The target is a bacterial ketopantoate reductase C-terminal domain-containing protein.

Target sequence: MSSTNWLGPFEPRNTPIPVVREAAELIIAGGLKAEALEDARPAQWSKLIFNSSVNGVSALTGLPHSPHFAAEEKLSDLGHVLHELIEEGKKVAAAVGIKLHEDPWEMNKIGAMTNHPPSMLYDIRHQLPTEVEFLSGAIAREAQRVGASAPLHSAVYRLIKGKEAAWNFRDENQPVAAHG

Starting minibinder sequence: PRERVRRLARSGRLDAALADPSVRREFLDIIEDLVRSGIILLVTSDPYYSDGLAQFRREVEEVARRHAAQ

Here is the predicted structure of the unmutated complex.
Amino acid sequence: MSSTNWLGPFEPRNTPIPVVREAAELIIAGGLKAEALEDARPAQWSKLIFNSSVNGVSALTGLPHSPHFAAEEKLSDLGHVLHELIEEGKKVAAAVGIKLHEDPWEMNKIGAMTNHPPSMLYDIRHQLPTEVEFLSGAIAREAQRVGASAPLHSAVYRLIKGKEAAWNFRDENQPVAAHG
Amino acid sequence: PRERVRRLARSGRLDAALADPSVRREFLDIIEDLVRSGIILLVTSDPYYSDGLAQFRREVEEVARRHAAQ
Repeated sequence: MSSTNWLGPFEPRNTPIPVVREAAELIIAGGLKAEALEDARPAQWSKLIFNSSVNGVSALTGLPHSPHFAAEEKLSDLGHVLHELIEEGKKVAAAVGIKLHEDPWEMNKIGAMTNHPPSMLYDIRHQLPTEVEFLSGAIAREAQRVGASAPLHSAVYRLIKGKEAAWNFRDENQPVAAHG
Repeated sequence: PRERVRRLARSGRLDAALADPSVRREFLDIIEDLVRSGIILLVTSDPYYSDGLAQFRREVEEVARRHAAQ
């Protein structure tokens, strides 16, 4: 199923809604799905919290977005981690003044049934730079900006940076490419 | 500004015209300029993609391929 393009004004610029609506109509005329919103930040934050939590845990554990992330009747160890990361993200969003468009926990429960391999898992497996700075890193920076606390996202950010740094680590007893 | 794209949109022929690389570039430029200059936010509803502009580009390429195959 194709996605839709949610467009919203850039609030610091006070973009007039007709400008947003015209852009959405142009996208629709191009054969794509689009919707003009009065504010796209609620949707942006819902996805940010969801993606930051899922990508981080996936990259650290090597698991795709699997049922372990959201065990519905009793939270598994990873289910507890996902729940706490998502709750922390919601607190940051609230401190920023954002009412979320969707509940990232519900998004997580739906996605956990797909076994989808998130992009950060691919990046780590291929020793490619991750986007963690724009995921958990962004949540941690926003928390600092507004005086909120995001220790779990900060830890995820730093652990992923550690995994990236490990690519250049040499140990006398570890042959290059031993793990394939 | 990019009047050809707007004419095609008004006549309902823009989607098919995206098979033409010059039309496609002009179309992408209009939207990308709005996003890059900080006039609009563009967010994909696909939960796994955080970069809405990158996803938008991929979708435009897909539309173009569908029409080029005809």

All structures and outcomes described here are computed predictions, not laboratory measurements.

The first step, I40M with L42T, is predicted to be harmful. The binder shifts, and its strand position 40 trades the target's Leu7 and Val20 for Ala40 and Gln44, while Thr42 pairs with target Trp6. The new contacts apparently do not repay the displacement. The parent sequence, which changes only when a step helps, remains the starting design.

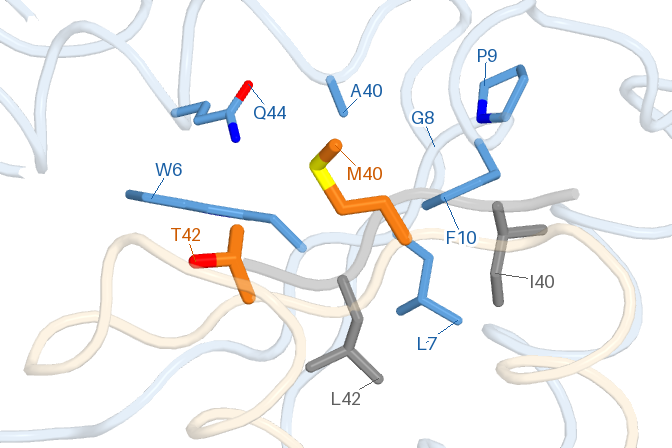
I40M and L42T near target Trp6, Leu7, Ala40 and Gln44, with old side chains gray, new ones orange and target residues blue. Each close-up shows one of several predicted models, with close polar atoms joined by dashes; some don't hold up in repeat predictions, and the text doesn't count them.

D46S with Q55F is predicted to be helpful and becomes the parent sequence. In the binder's fourth helix, Gln55 only grazes target Ser3, whereas the broad ring of Phe55 rests on Ser3 and Asn5. Loop residue Ser46 keeps the backbone hydrogen bond to target Lys47. The added packing may contribute, but neither mutation is tested alone.

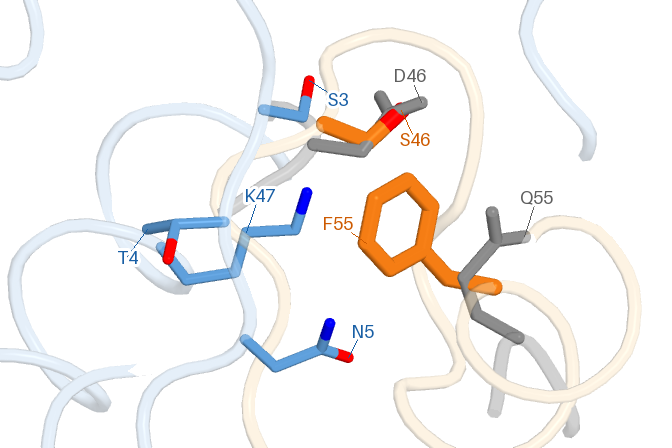
Q55F and D46S with target Ser3, Thr4, Asn5 and Lys47.

Step 3, I30P with I31L in the third helix, is predicted to be harmless but is not kept. Pro30 loses the contact with target Leu26, and Leu31 retains target Ala23 but not Ile27. Proline usually disrupts helices, and the contacts do not explain this tolerance.

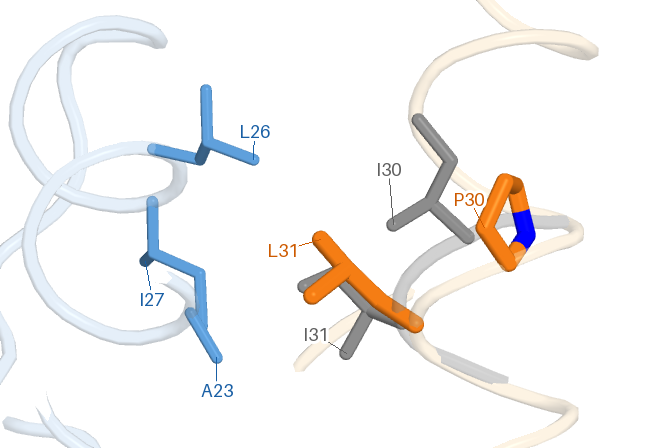
I31L and I30P with target Ala23, Leu26 and Ile27.

The loop mutations Y48W and Y49F are also predicted to be harmless and are dropped. Like tyrosine, Trp48 lies against target Thr114 and His116, adding a backbone hydrogen bond to the latter. Phe49 preserves the backbone bond to target Lys47, which needs no hydroxyl.

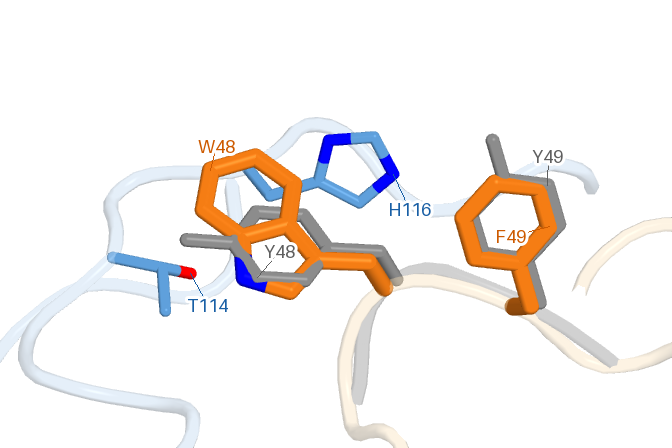
Y48W and Y49F with target Thr114 and His116.

Combining A9T with I30V is predicted to be severely harmful, leaving no reliable placement of the binder. In the parent sequence, Ala9 of the first helix skims target Leu26 and Ala29, and Ile30 contacts Leu26. Since position 30 accepted proline, crowding by Thr9 is the likelier, though unproven, cause.

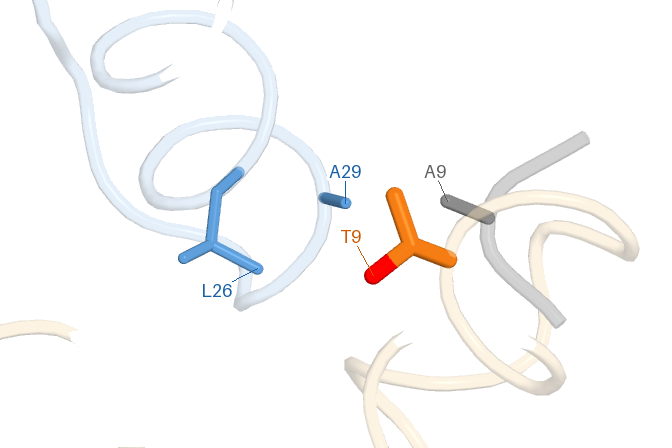
A9T with target Leu26 and Ala29.

Step 6, V43T with E59L, is likewise predicted to be very harmful. Thr43 stays paired with target Trp6 but no longer packs against Lys47. In the fourth helix, Leu59 still touches target Leu32 but cannot make the glutamate's hydrogen bond to Asn5. Either a hydroxyl in a nonpolar site or the missing bond could be responsible.

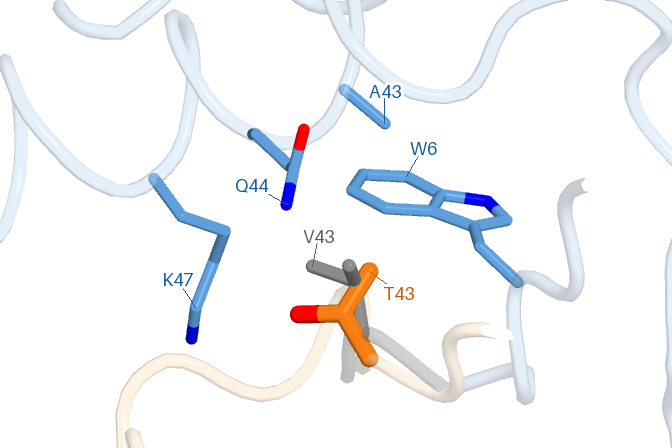
V43T with target Trp6, Ala43, Gln44 and Lys47.

I31E with G38L is predicted to be severely harmful, and the binder's position becomes uncertain. Ile31 had rested on target Ala23 and Ile27, a nonpolar patch where a charge is probably costly to bury. Leu38, replacing a loop glycine near target Phe10 and Arg13, may add strain.

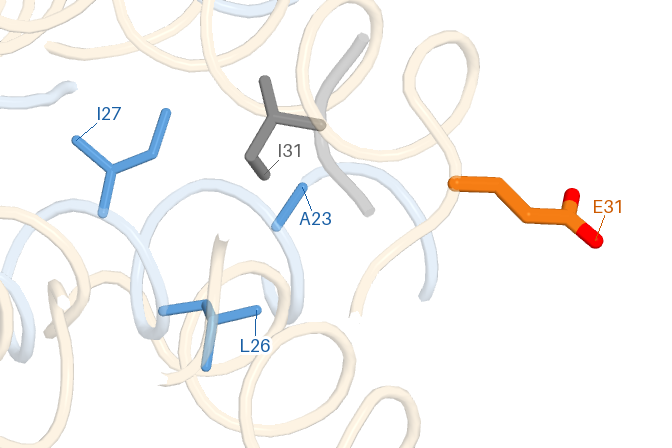
I31E laid onto the earlier design's pose, with target Ala23, Leu26 and Ile27.

For G38W with P47N, the predicted effect is harmful. Trp38 gains packing on target Phe10 and a backbone bond to Arg13. Asn47 keeps the proline's contact with target Phe50 but exchanges Gly111 for a hydrogen bond to His65. Losing glycine's flexibility or proline's rigidity may outweigh these gains.

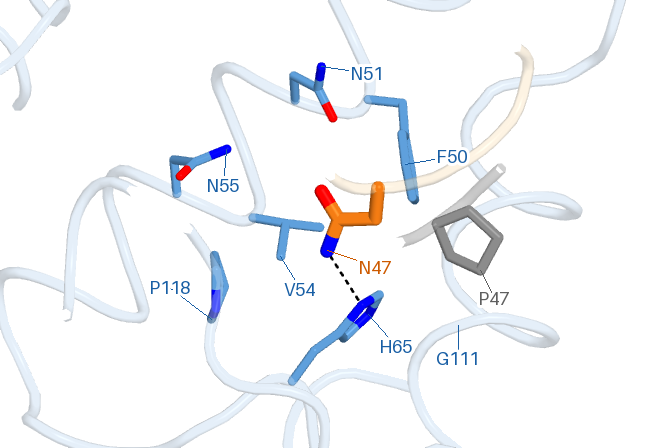
P47N with target Phe50, Asn51, His65 and Gly111.

Step 9 pairs Y48Q with the reversion F55Q, is predicted to be harmless, and leaves the parent sequence unchanged. Gln48 holds target His116 but releases Thr114, and Gln55 again only brushes Ser3. Neither ring seems essential, which cautions against crediting Phe55 alone for step 2.

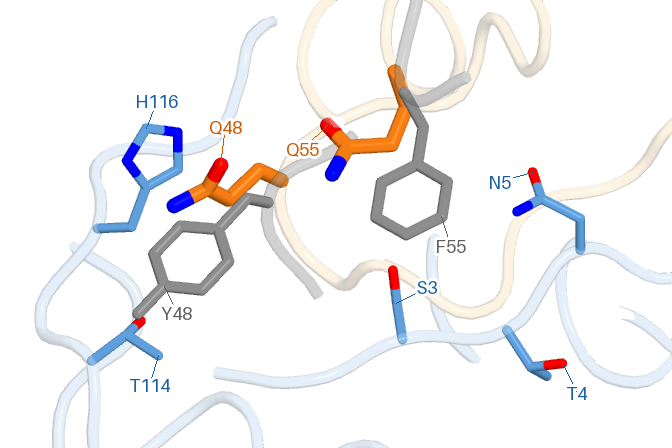
Y48Q and F55Q with target Ser3, Asn5, Thr114 and His116.

Y48L with S50E is predicted to be harmful. The binder moves, and its Leu48 leaves target Thr114 and His116 for the target's own Leu48. Glu50 finds no lasting partner, whereas Ser50 hydrogen-bonded to target Asn51. This loop may need polar groups suitably placed to hold it.

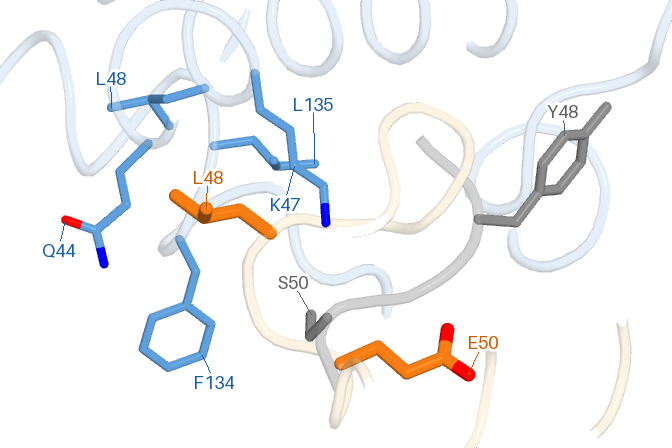
Y48L and S50E, with the old binder laid onto the new pose, near target Gln44, Lys47 and Leu48.

The prediction for L34P with S46Q is strongly harmful. As the binder shifts, position 34 moves from the edge of target Ala23 onto Phe10, and Gln46 loses the backbone bond to target Lys47. The second helix also gives up contacts with target Ala29 and Gly30. Proline may distort the third helix, although it was tolerated at position 30.

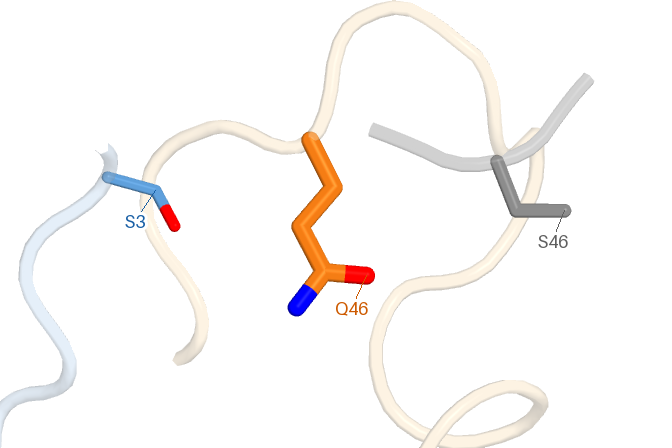
S46Q near target Ser3, with the old binder laid onto the new pose.

D15L with I39W is predicted to be harmless and is not carried forward. Leu15, in the second helix, stays on target Gly30 but loses the backbone bond to Ala29. Loop residue Trp39 spreads over target Arg13, Thr15 and Pro16 but stops pairing with Phe10. Added packing plausibly offsets the lost bonds.

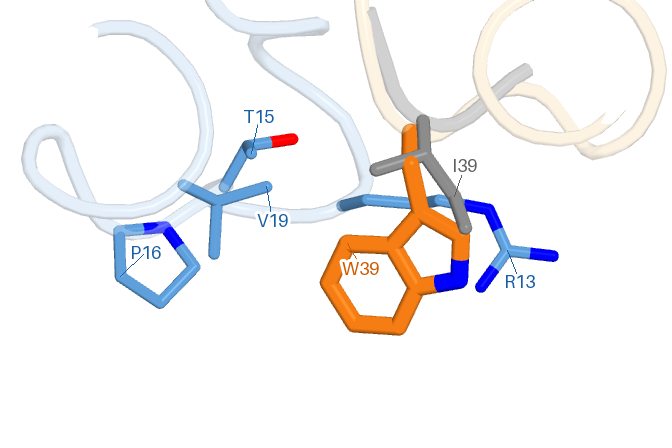
I39W with target Arg13, Thr15, Pro16 and Val19.

Step 13, A9F with F56W, is predicted to be severely harmful and yields no dependable complex. Both mutations add bulk, at position 9 beside target Leu26 and Ala29, and at position 56 where phenylalanine contacted target Ile27 and Leu32. Together with step 5, this suggests little room at position 9, although Trp56 could also clash.

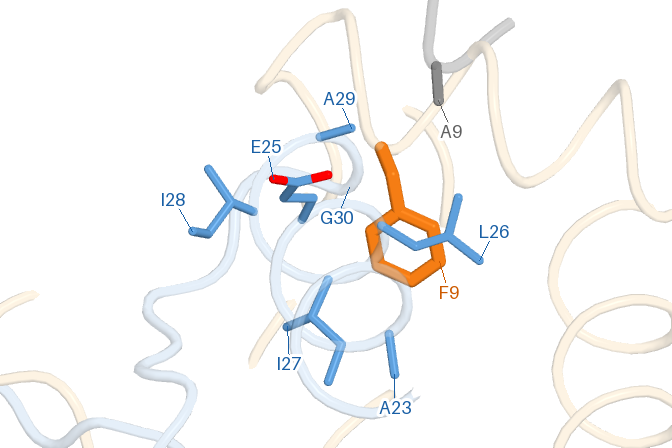
A9F laid onto the earlier design's pose, with target Leu26, Ala29 and their neighbors.

G38S with S45K is predicted to be harmless and is set aside. The small Ser38 engages target Phe10 and Arg13. Lys45, just past the strand, keeps target Trp6, reaches Met107 and forms a salt bridge with Glu102, but loses the serine's hydrogen bonds to Thr4. The exchanges appear to balance.

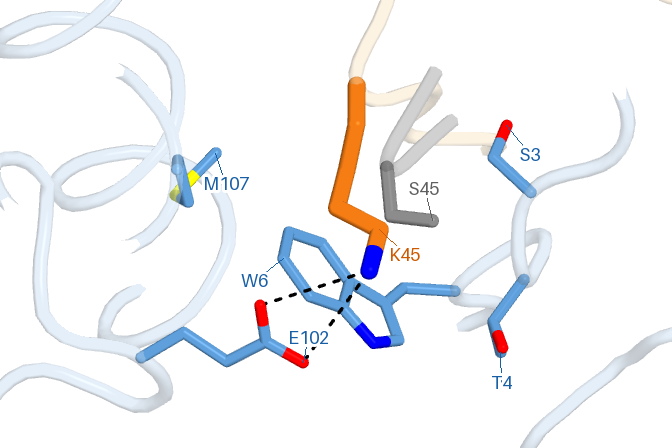
S45K with target Thr4, Trp6, Glu102 and Met107.

L14N with F56L, also predicted to be harmless, does not replace the parent sequence. Asn14 largely withdraws from target Ala29 and Gly30, and the smaller Leu56 keeps target Ile27 but not Leu32. New packing by the binder's first helix on target Glu22 and Leu26 may compensate.

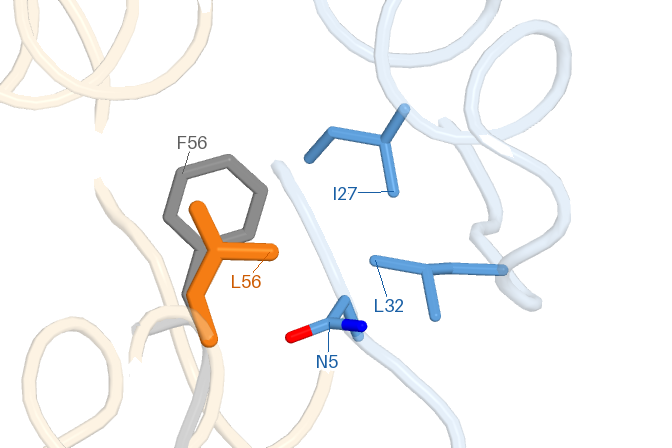
F56L with target Asn5, Ile27 and Leu32.

The strand mutations L41K and T44K are predicted to be harmful. Lys41 loses target Pro9 but adds a salt bridge to Glu11 and a hydrogen bond to Gln44, while Lys44 reaches target Ser3 and Asn5. Exposed polar contacts may not repay placing a charge beside target Phe10 and Ala40, or the binder loop's lost contacts at Ser46 and Tyr48.

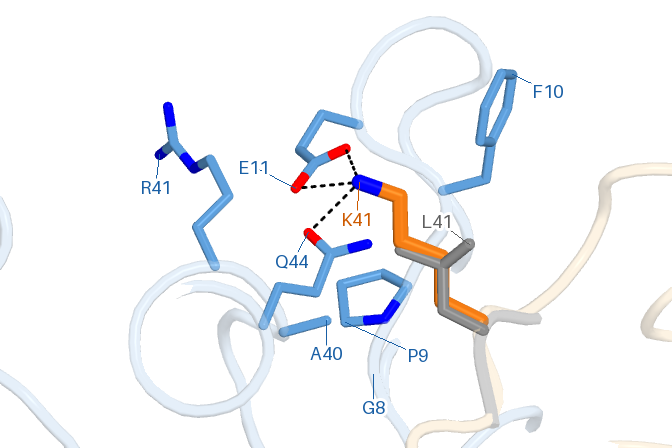
L41K with target Pro9, Phe10, Glu11, Ala40 and Gln44.

S37M with L41V is predicted to be helpful and becomes the parent sequence. Met37, ending the third helix, preserves the backbone bond to target Arg13. Val41 still pairs with target Gly8 and contacts Phe10 and Ala40, exchanging Pro9 for Gln44. Valine's preference for strands may steady this pairing, though Met37 could also contribute.

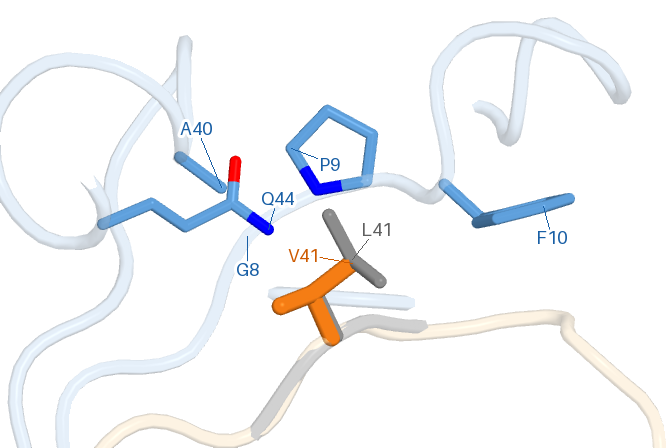
L41V with target Gly8, Pro9, Phe10, Ala40 and Gln44.

F27W with S50D is predicted to be helpful and is adopted. In the third helix, Trp27 keeps target Ile27 and Leu32, adds Gly30, and replaces packing on Leu26 with a hydrogen bond to its backbone, which phenylalanine cannot donate. Position 50 switches its hydrogen bond from target Asn51 to Ser119. Either change could account for the gain.

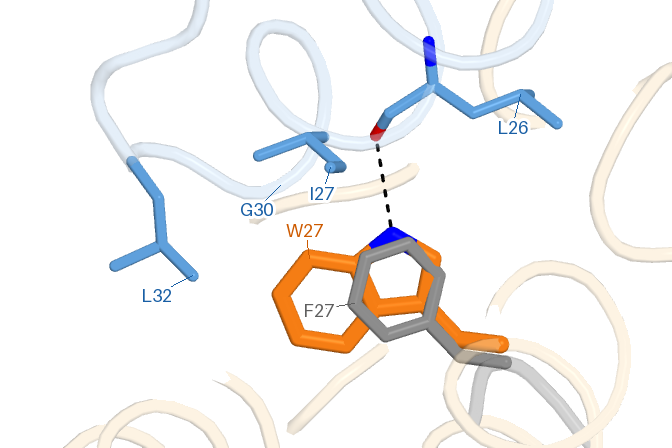
F27W with target Leu26, Ile27, Gly30 and Leu32.

The best design carries F27W, S37M, L41V, D46S, S50D and Q55F, and is predicted to be far better than the start, with a confidently modelled interface.

Final sequence: PRERVRRLARSGRLDAALADPSVRREWLDIIEDLVRMGIIVLVTSSPYYDDGLAFFRREVEEVARRHAAQ

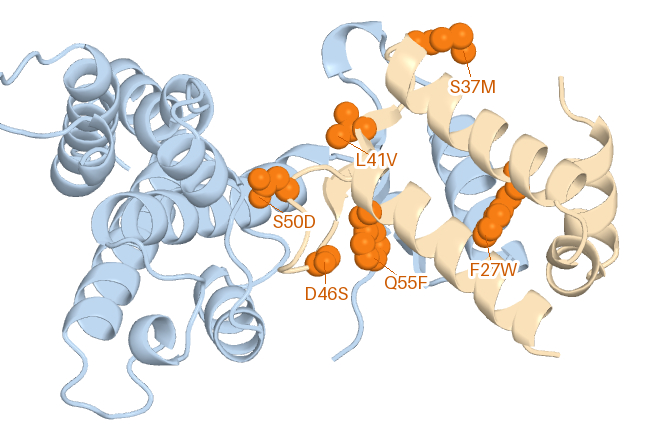
The whole final complex, with the target pale blue, the binder pale orange and side chains that differ from the start as orange spheres.

The predictions favor a binder whose backbone pairs with target Thr4, Trp6, Gly8 and Phe10 through positions 45, 43, 41 and 39. Along this strand they prefer nonpolar side chains, with isoleucine at 40, leucine at 42 and valine at 41 and 43. They also favor hydrophobic cover for target Ala23, Leu26, Ile27, Gly30 and Leu32, with tryptophan at binder position 27, isoleucine or leucine at 31, and phenylalanine or leucine at 56. Around this core, the best design keeps Glu59 bonded to target Asn5, a loop backbone bonded to Lys47, and a short polar residue at 50. Position 48 accepts tyrosine, tryptophan or glutamine against target His116.

Because mutations come in pairs, individual blame is tentative. The predictions nonetheless argue against enlarging position 9, placing charge at 31 or 41, adding bulk at 38, and introducing proline at 34. Extra contacts alone do not ensure improvement, and every step that shifts the binder on the target is predicted to be harmful.